User: This site on a bacterial polymerase beta nucleotidyltransferase domain-containing protein sets leucine and tryptophan among charged and polar side chains. How can a minibinder cover the greasy groups while satisfying their neighbours?

Target: MVHVEASGGLMSQLTAEQLEAARQYHRERDAKRRAEREAYRQEWLDQARTAIRQLAPGFPALRRAWLFGSIVQPGRFRRDSDIDIAVECPDLEQESAFWQAMERELRRNVDVRPYVGAIVQAVAWYGEIVYEREDAHSSQQRRKIKP

Starting binder: MREFSRRFNPNSLRPLAEGYREARRGRRSSAEEYRRLLEALPEEDRAALLELAARMLARPGEPPPRSFDELSDEQVDNLMRAAEILYERSAAEQ

Advisor: The starting design, our first incumbent, lays its fifth helix across the target's Leu92 and Trp99, with arginines reaching nearby carboxylates. All structures and binding outcomes here are computed predictions rather than measurements.

User: What happens to the binder with isoleucine in place of Met56, alanine in place of Glu74 and methionine in place of Ile85?

Advisor: Met56 rests on the target's Glu93, Glu74 pairs with its Arg104, and Ile85 nestles among its Leu92, Glu95, Ser96 and Trp99. The mutant ranks far worse, with no reliable pose. Disturbed packing or a missing salt bridge could be responsible.

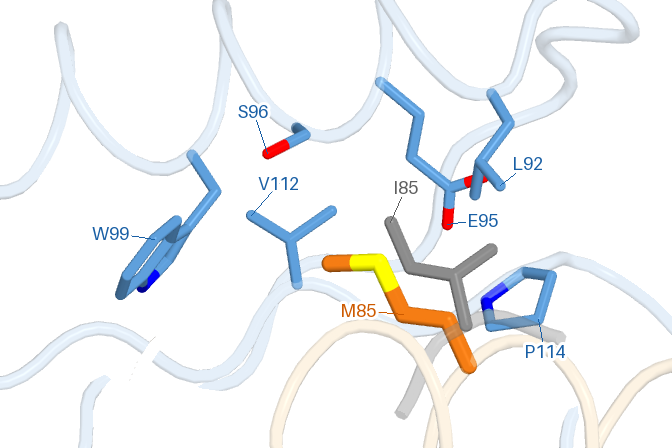
Methionine (orange) in place of Ile85 (gray), with target residues including Leu92 and Trp99 in blue. These views use one predicted model apiece and draw its polar contacts as dashes; the description keeps to bonds found in a majority of the models.

User: And arginine in place of Pro60?

Advisor: Pro60, in the fourth helix, has no lasting target contact. This is a predicted gain, and becomes the incumbent. The arginine has no steady partner either, but binder Arg59 gains salt bridges to target Asp91 and Glu93, and binder Asp77 hydrogen-bonds to target Gln100. Removing proline may let the helix settle differently.

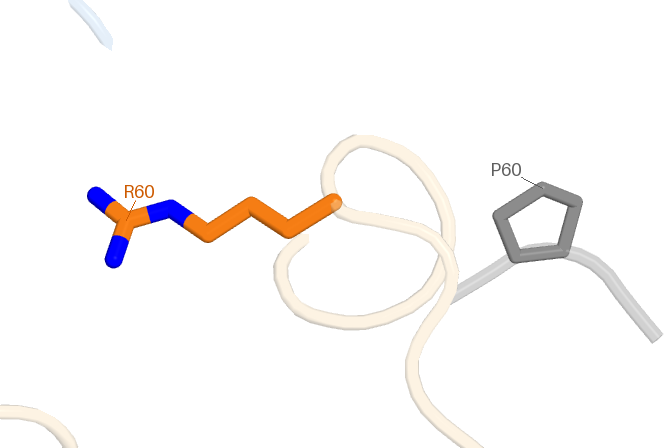
Arginine in place of Pro60, superimposed, with no target residue close enough to draw.

User: What about leucine in place of Asn78?

Advisor: Asn78, in the fifth helix, hydrogen-bonds to target Ser96 and Gln100. The predicted loss is large, and no convincing complex emerges. Leucine's side chain cannot hydrogen-bond, which probably suits this polar patch badly.

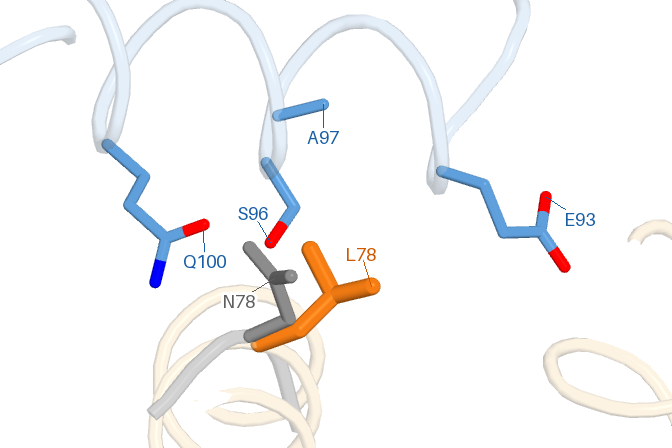
Leucine in place of Asn78, overlaid on the incumbent's pose beside target Ser96 and Gln100.

User: How does histidine in place of Asn78 fare?

Advisor: The same bonds to target Ser96 and Gln100 are at stake. This mutant is a much poorer predicted binder and cannot be placed reliably. Histidine is polar, but its ring may fit awkwardly in this version of the binder.

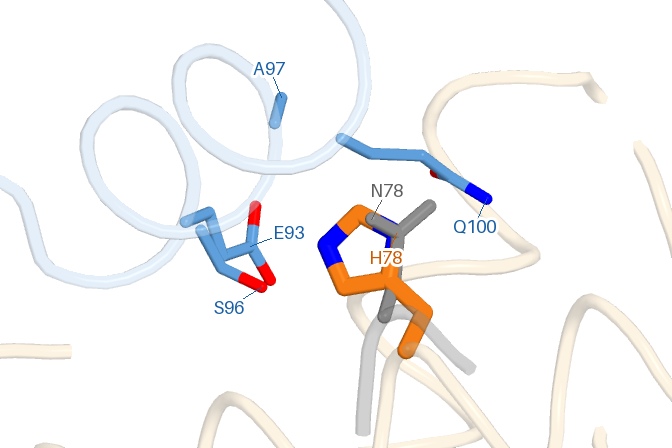
Histidine in place of Asn78, near target Glu93, Ser96, Ala97 and Gln100.

User: Suppose it has phenylalanine in place of Leu52, tyrosine in place of Ala82 and isoleucine in place of Arg89?

Advisor: Leu52 and Ala82 touch the target's Leu92, while Arg89 engages its Glu95, Pro114 and Cys89 backbone. The combination is expected to reduce affinity sharply. Its pose is uncertain, though crowding by the rings and loss of arginine's polar bonds are both plausible causes.

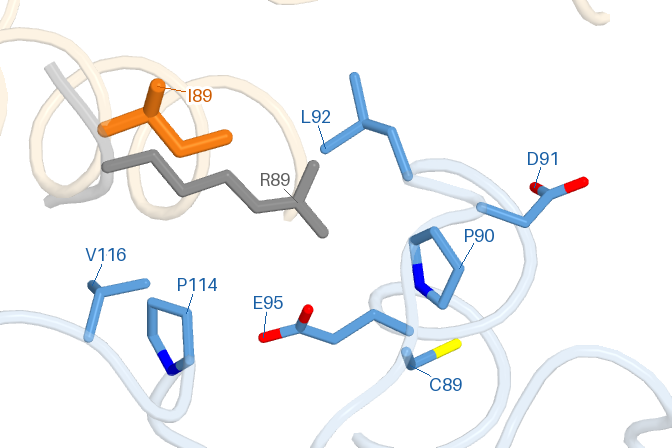
Isoleucine in place of Arg89, overlaid on the incumbent's pose near target Cys89, Glu95 and Pro114.

User: What does lysine in place of Arg24 do?

Advisor: From the second helix, Arg24 leans on the target's Trp99, pairs with its Glu103 and Asp111, and hydrogen-bonds to its Val110 backbone. The mutant ranks worse. Lysine keeps only the Glu103 bridge, probably because its amine cannot span several partners as arginine's broad guanidinium does.

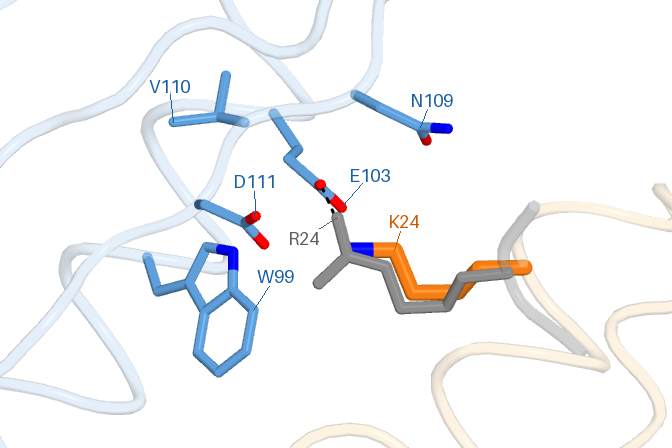
Lysine in place of Arg24, with target Trp99, Glu103, Val110 and Asp111.

User: And alanine in place of Glu84?

Advisor: Glu84 lies against target Trp99. The change is predicted to diminish binding. Alanine still touches the ring, but contacts shift elsewhere: target Asp111 trades binder Arg24 for Arg25, and binder Met56 and Asp77 lose contacts. The cost may therefore be indirect.

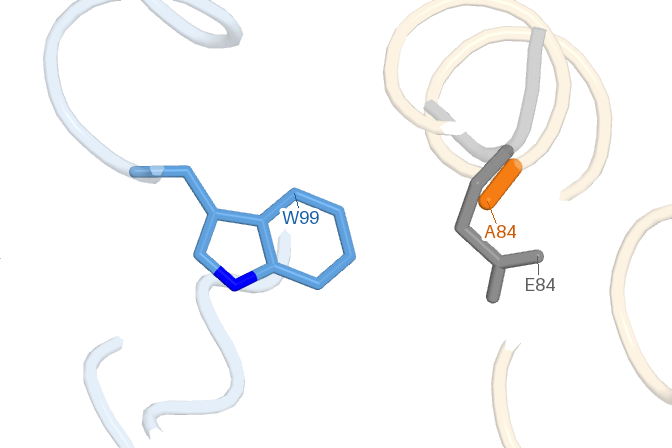
Alanine in place of Glu84, beside target Trp99.

User: How about glutamate in place of Ala92?

Advisor: Near the binder's end, Ala92 touches target Val116. The result is a large predicted loss. Glutamate also reaches target Gly117, while binder Asn78 loses its hydrogen bond to target Gln100 and gains one to Ser96. A charge against this nonpolar loop segment may be costly.

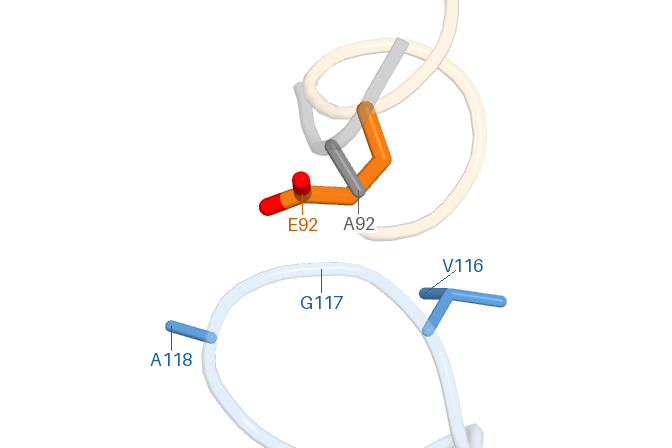
Glutamate in place of Ala92, by target Val116, Gly117 and Ala118.

User: And tryptophan in place of Ala92?

Advisor: This replaces the same small contact with target Val116, and ranks far worse. The ring touches target Val116, Gly117 and Ala118, so wider contact need not help. Since charged and aromatic replacements both suffer, size is the likelier shared problem.

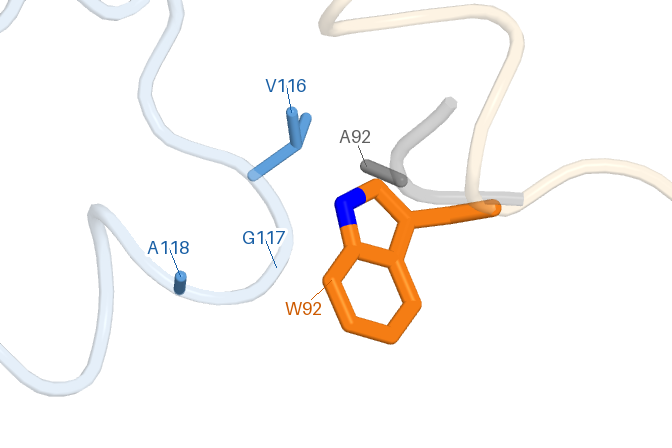
Tryptophan in place of Ala92, by target Val116, Gly117 and Ala118.

User: What follows from lysine in place of Arg81?

Advisor: Arg81 lies along the target's Ser96, Trp99 and Gln100 and pairs with its Glu103. The mutant is a better predicted binder and takes over as incumbent. Lysine keeps all but the Ser96 contact, and binder Asn78 exchanges its earlier hydrogen bonds for a new one to that serine. A slimmer cation may leave its neighbours more room.

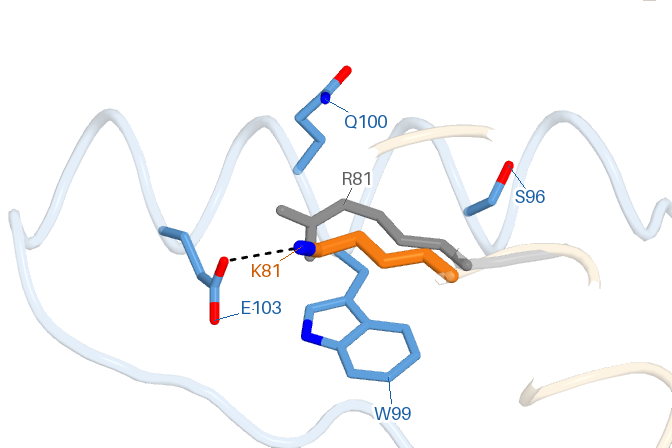
Lysine in place of Arg81, with target Ser96, Trp99, Gln100 and Glu103.

User: What about threonine in place of Glu88?

Advisor: Glu88 touches target Pro114 and forms a salt bridge with target Arg113. Predicted binding is essentially unchanged, so the incumbent stays. Threonine retains only the proline contact, suggesting that the bridge adds little.

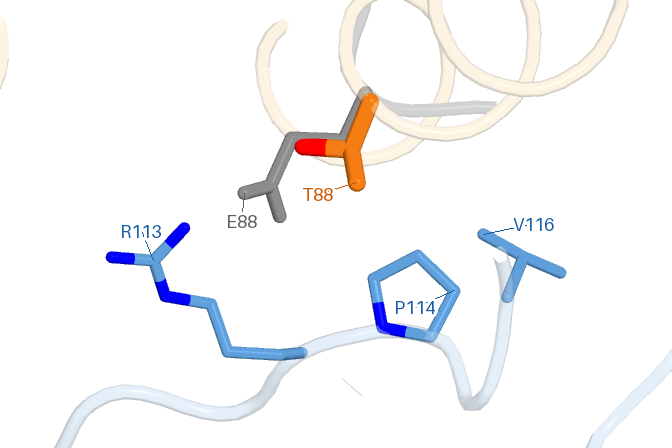
Threonine in place of Glu88, near target Arg113 and Pro114.

User: With Lys81 present, how does histidine in place of Asn78 do?

Advisor: Asn78 now hydrogen-bonds to the target's Ser96 and touches its Gln100. The change is predicted to diminish binding greatly. Histidine keeps both partners, but binder Tyr20 leaves target Trp99, and target Asp111 switches from binder Arg24 to Lys81. Accommodating the ring may unsettle the second helix.

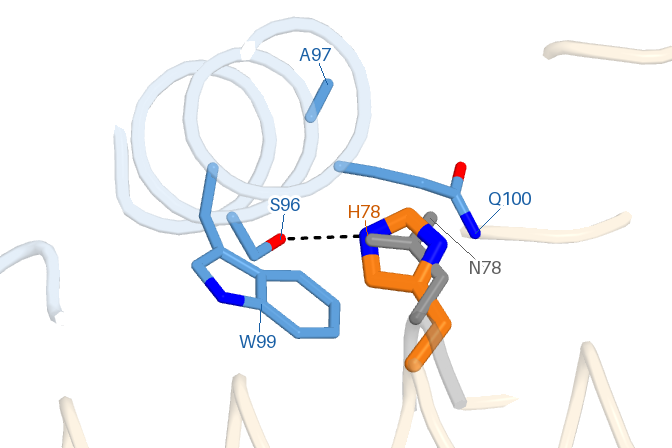
Histidine in place of Asn78, among target Ser96, Ala97, Trp99 and Gln100.

User: Consider phenylalanine in place of Leu52, glutamine in place of Arg55 and isoleucine in place of Asp77.

Advisor: Leu52 meets the target's Leu92, Arg55 pairs with its Glu93, and Asp77 bonds to its Gln100, close to its similarly charged Glu103. Together the changes rank far worse. Phenylalanine keeps the leucine contact and isoleucine reaches target Trp99, but glutamine finds no stable partner, and binder Tyr20 and Arg24 again lose contacts. The missing polar bonds may matter, though no change is isolated.

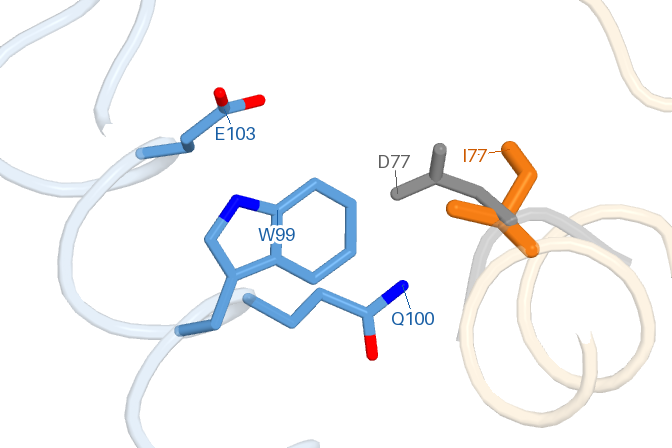
Isoleucine in place of Asp77, near target Trp99, Gln100 and Glu103.

User: What of tryptophan in place of Glu3, asparagine in place of Arg24 and histidine in place of Arg59?

Advisor: Glu3 has no persistent partner, Arg24 holds target Glu103, Val110 and Asp111, and Arg59 pairs with target Asp91 and Glu93. A large predicted loss follows, without a trustworthy pose. Removing both arginines from an acidic surface is a plausible cause.

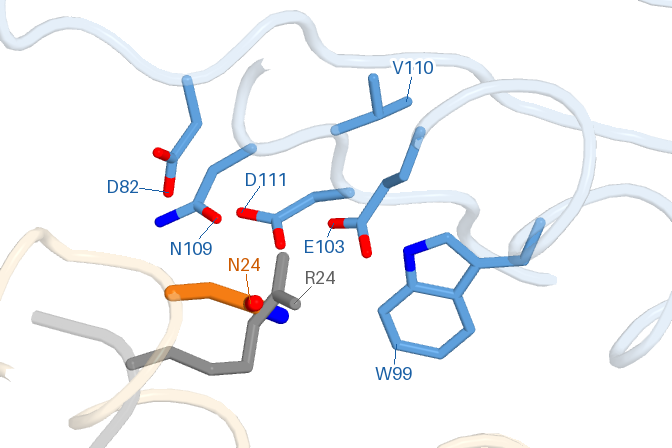
Asparagine in place of Arg24, overlaid on the incumbent's pose by target Glu103, Val110 and Asp111.

User: And leucine in place of Arg2, phenylalanine in place of Tyr20 and histidine in place of Asn78?

Advisor: Arg2 lacks a steady contact, Tyr20 touches target Trp99, and Asn78 meets target Ser96 and Gln100. This mutant is expected to enhance affinity and becomes the incumbent. Leu2 stays unengaged and Phe20 keeps the tryptophan contact. His78 nestles against the target's Gln100 and hydrogen-bonds to its Ser96 and the backbone of its Glu93 and Ala97. Histidine alone ranks far worse on the same incumbent, so one or both companion changes apparently help accommodate it. Their contacts do not show how.

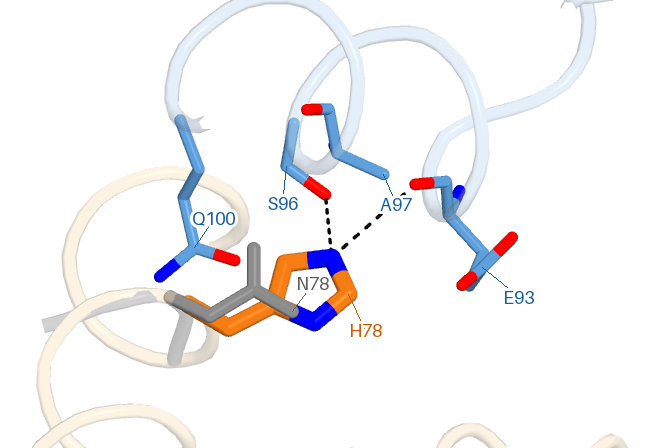
Histidine in place of Asn78, with target Glu93, Ser96, Ala97 and Gln100.

User: What about alanine in place of Arg24, phenylalanine in place of Leu52 and tyrosine in place of His78?

Advisor: Arg24 holds target Glu103, Val110 and Asp111, Leu52 touches target Leu92, and His78 makes the bonds just described. The mutant is a far poorer predicted binder, with no dependable placement. Lost salt bridges or oversized rings could each contribute.

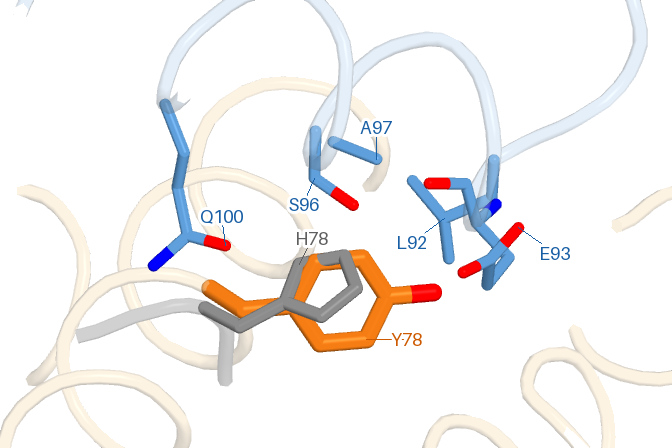
Tyrosine in place of His78, overlaid on the incumbent's pose near target Glu93, Ser96 and Gln100.

User: Which design ranks best overall?

Advisor: The one carrying Leu2, Phe20, Arg60, His78 and Lys81. It ranks far better than the start, and its interface is confidently predicted.

Final binder: MLEFSRRFNPNSLRPLAEGFREARRGRRSSAEEYRRLLEALPEEDRAALLELAARMLARRGEPPPRSFDELSDEQVDHLMKAAEILYERSAAEQ

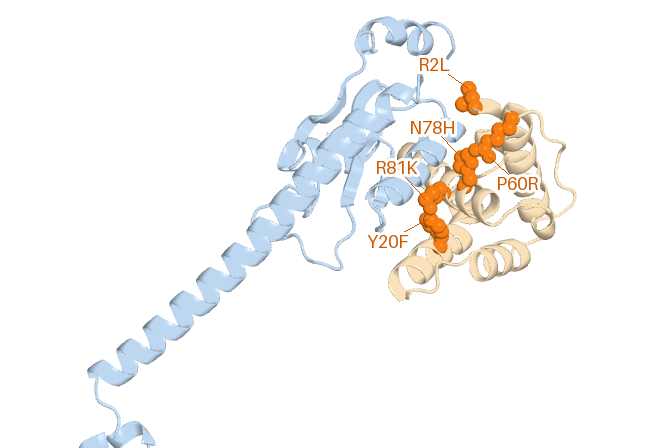
The final complex, with the target pale blue, the binder pale orange and changed side chains as orange spheres.

User: So what does this target want from a binder?

Advisor: The predictions favor a nonpolar centre, with binder Leu52, Ala82 and Ile85 on target Leu92, and binder Phe20 and Ile85 on target Trp99. Around it, they favor cations facing the target's carboxylates, and shape matters: arginine at binder position 24, but lysine at 81. Binder Arg59 also joins in, apparently helped by arginine in place of Pro60. Position 78 suits a hydrogen-bonding side chain, either asparagine or, alongside Leu2 and Phe20, histidine.

They disfavor leucine at binder position 78, histidine introduced there alone, alanine at 84 and bulk at 92, whereas the salt bridge from binder Glu88 appears dispensable.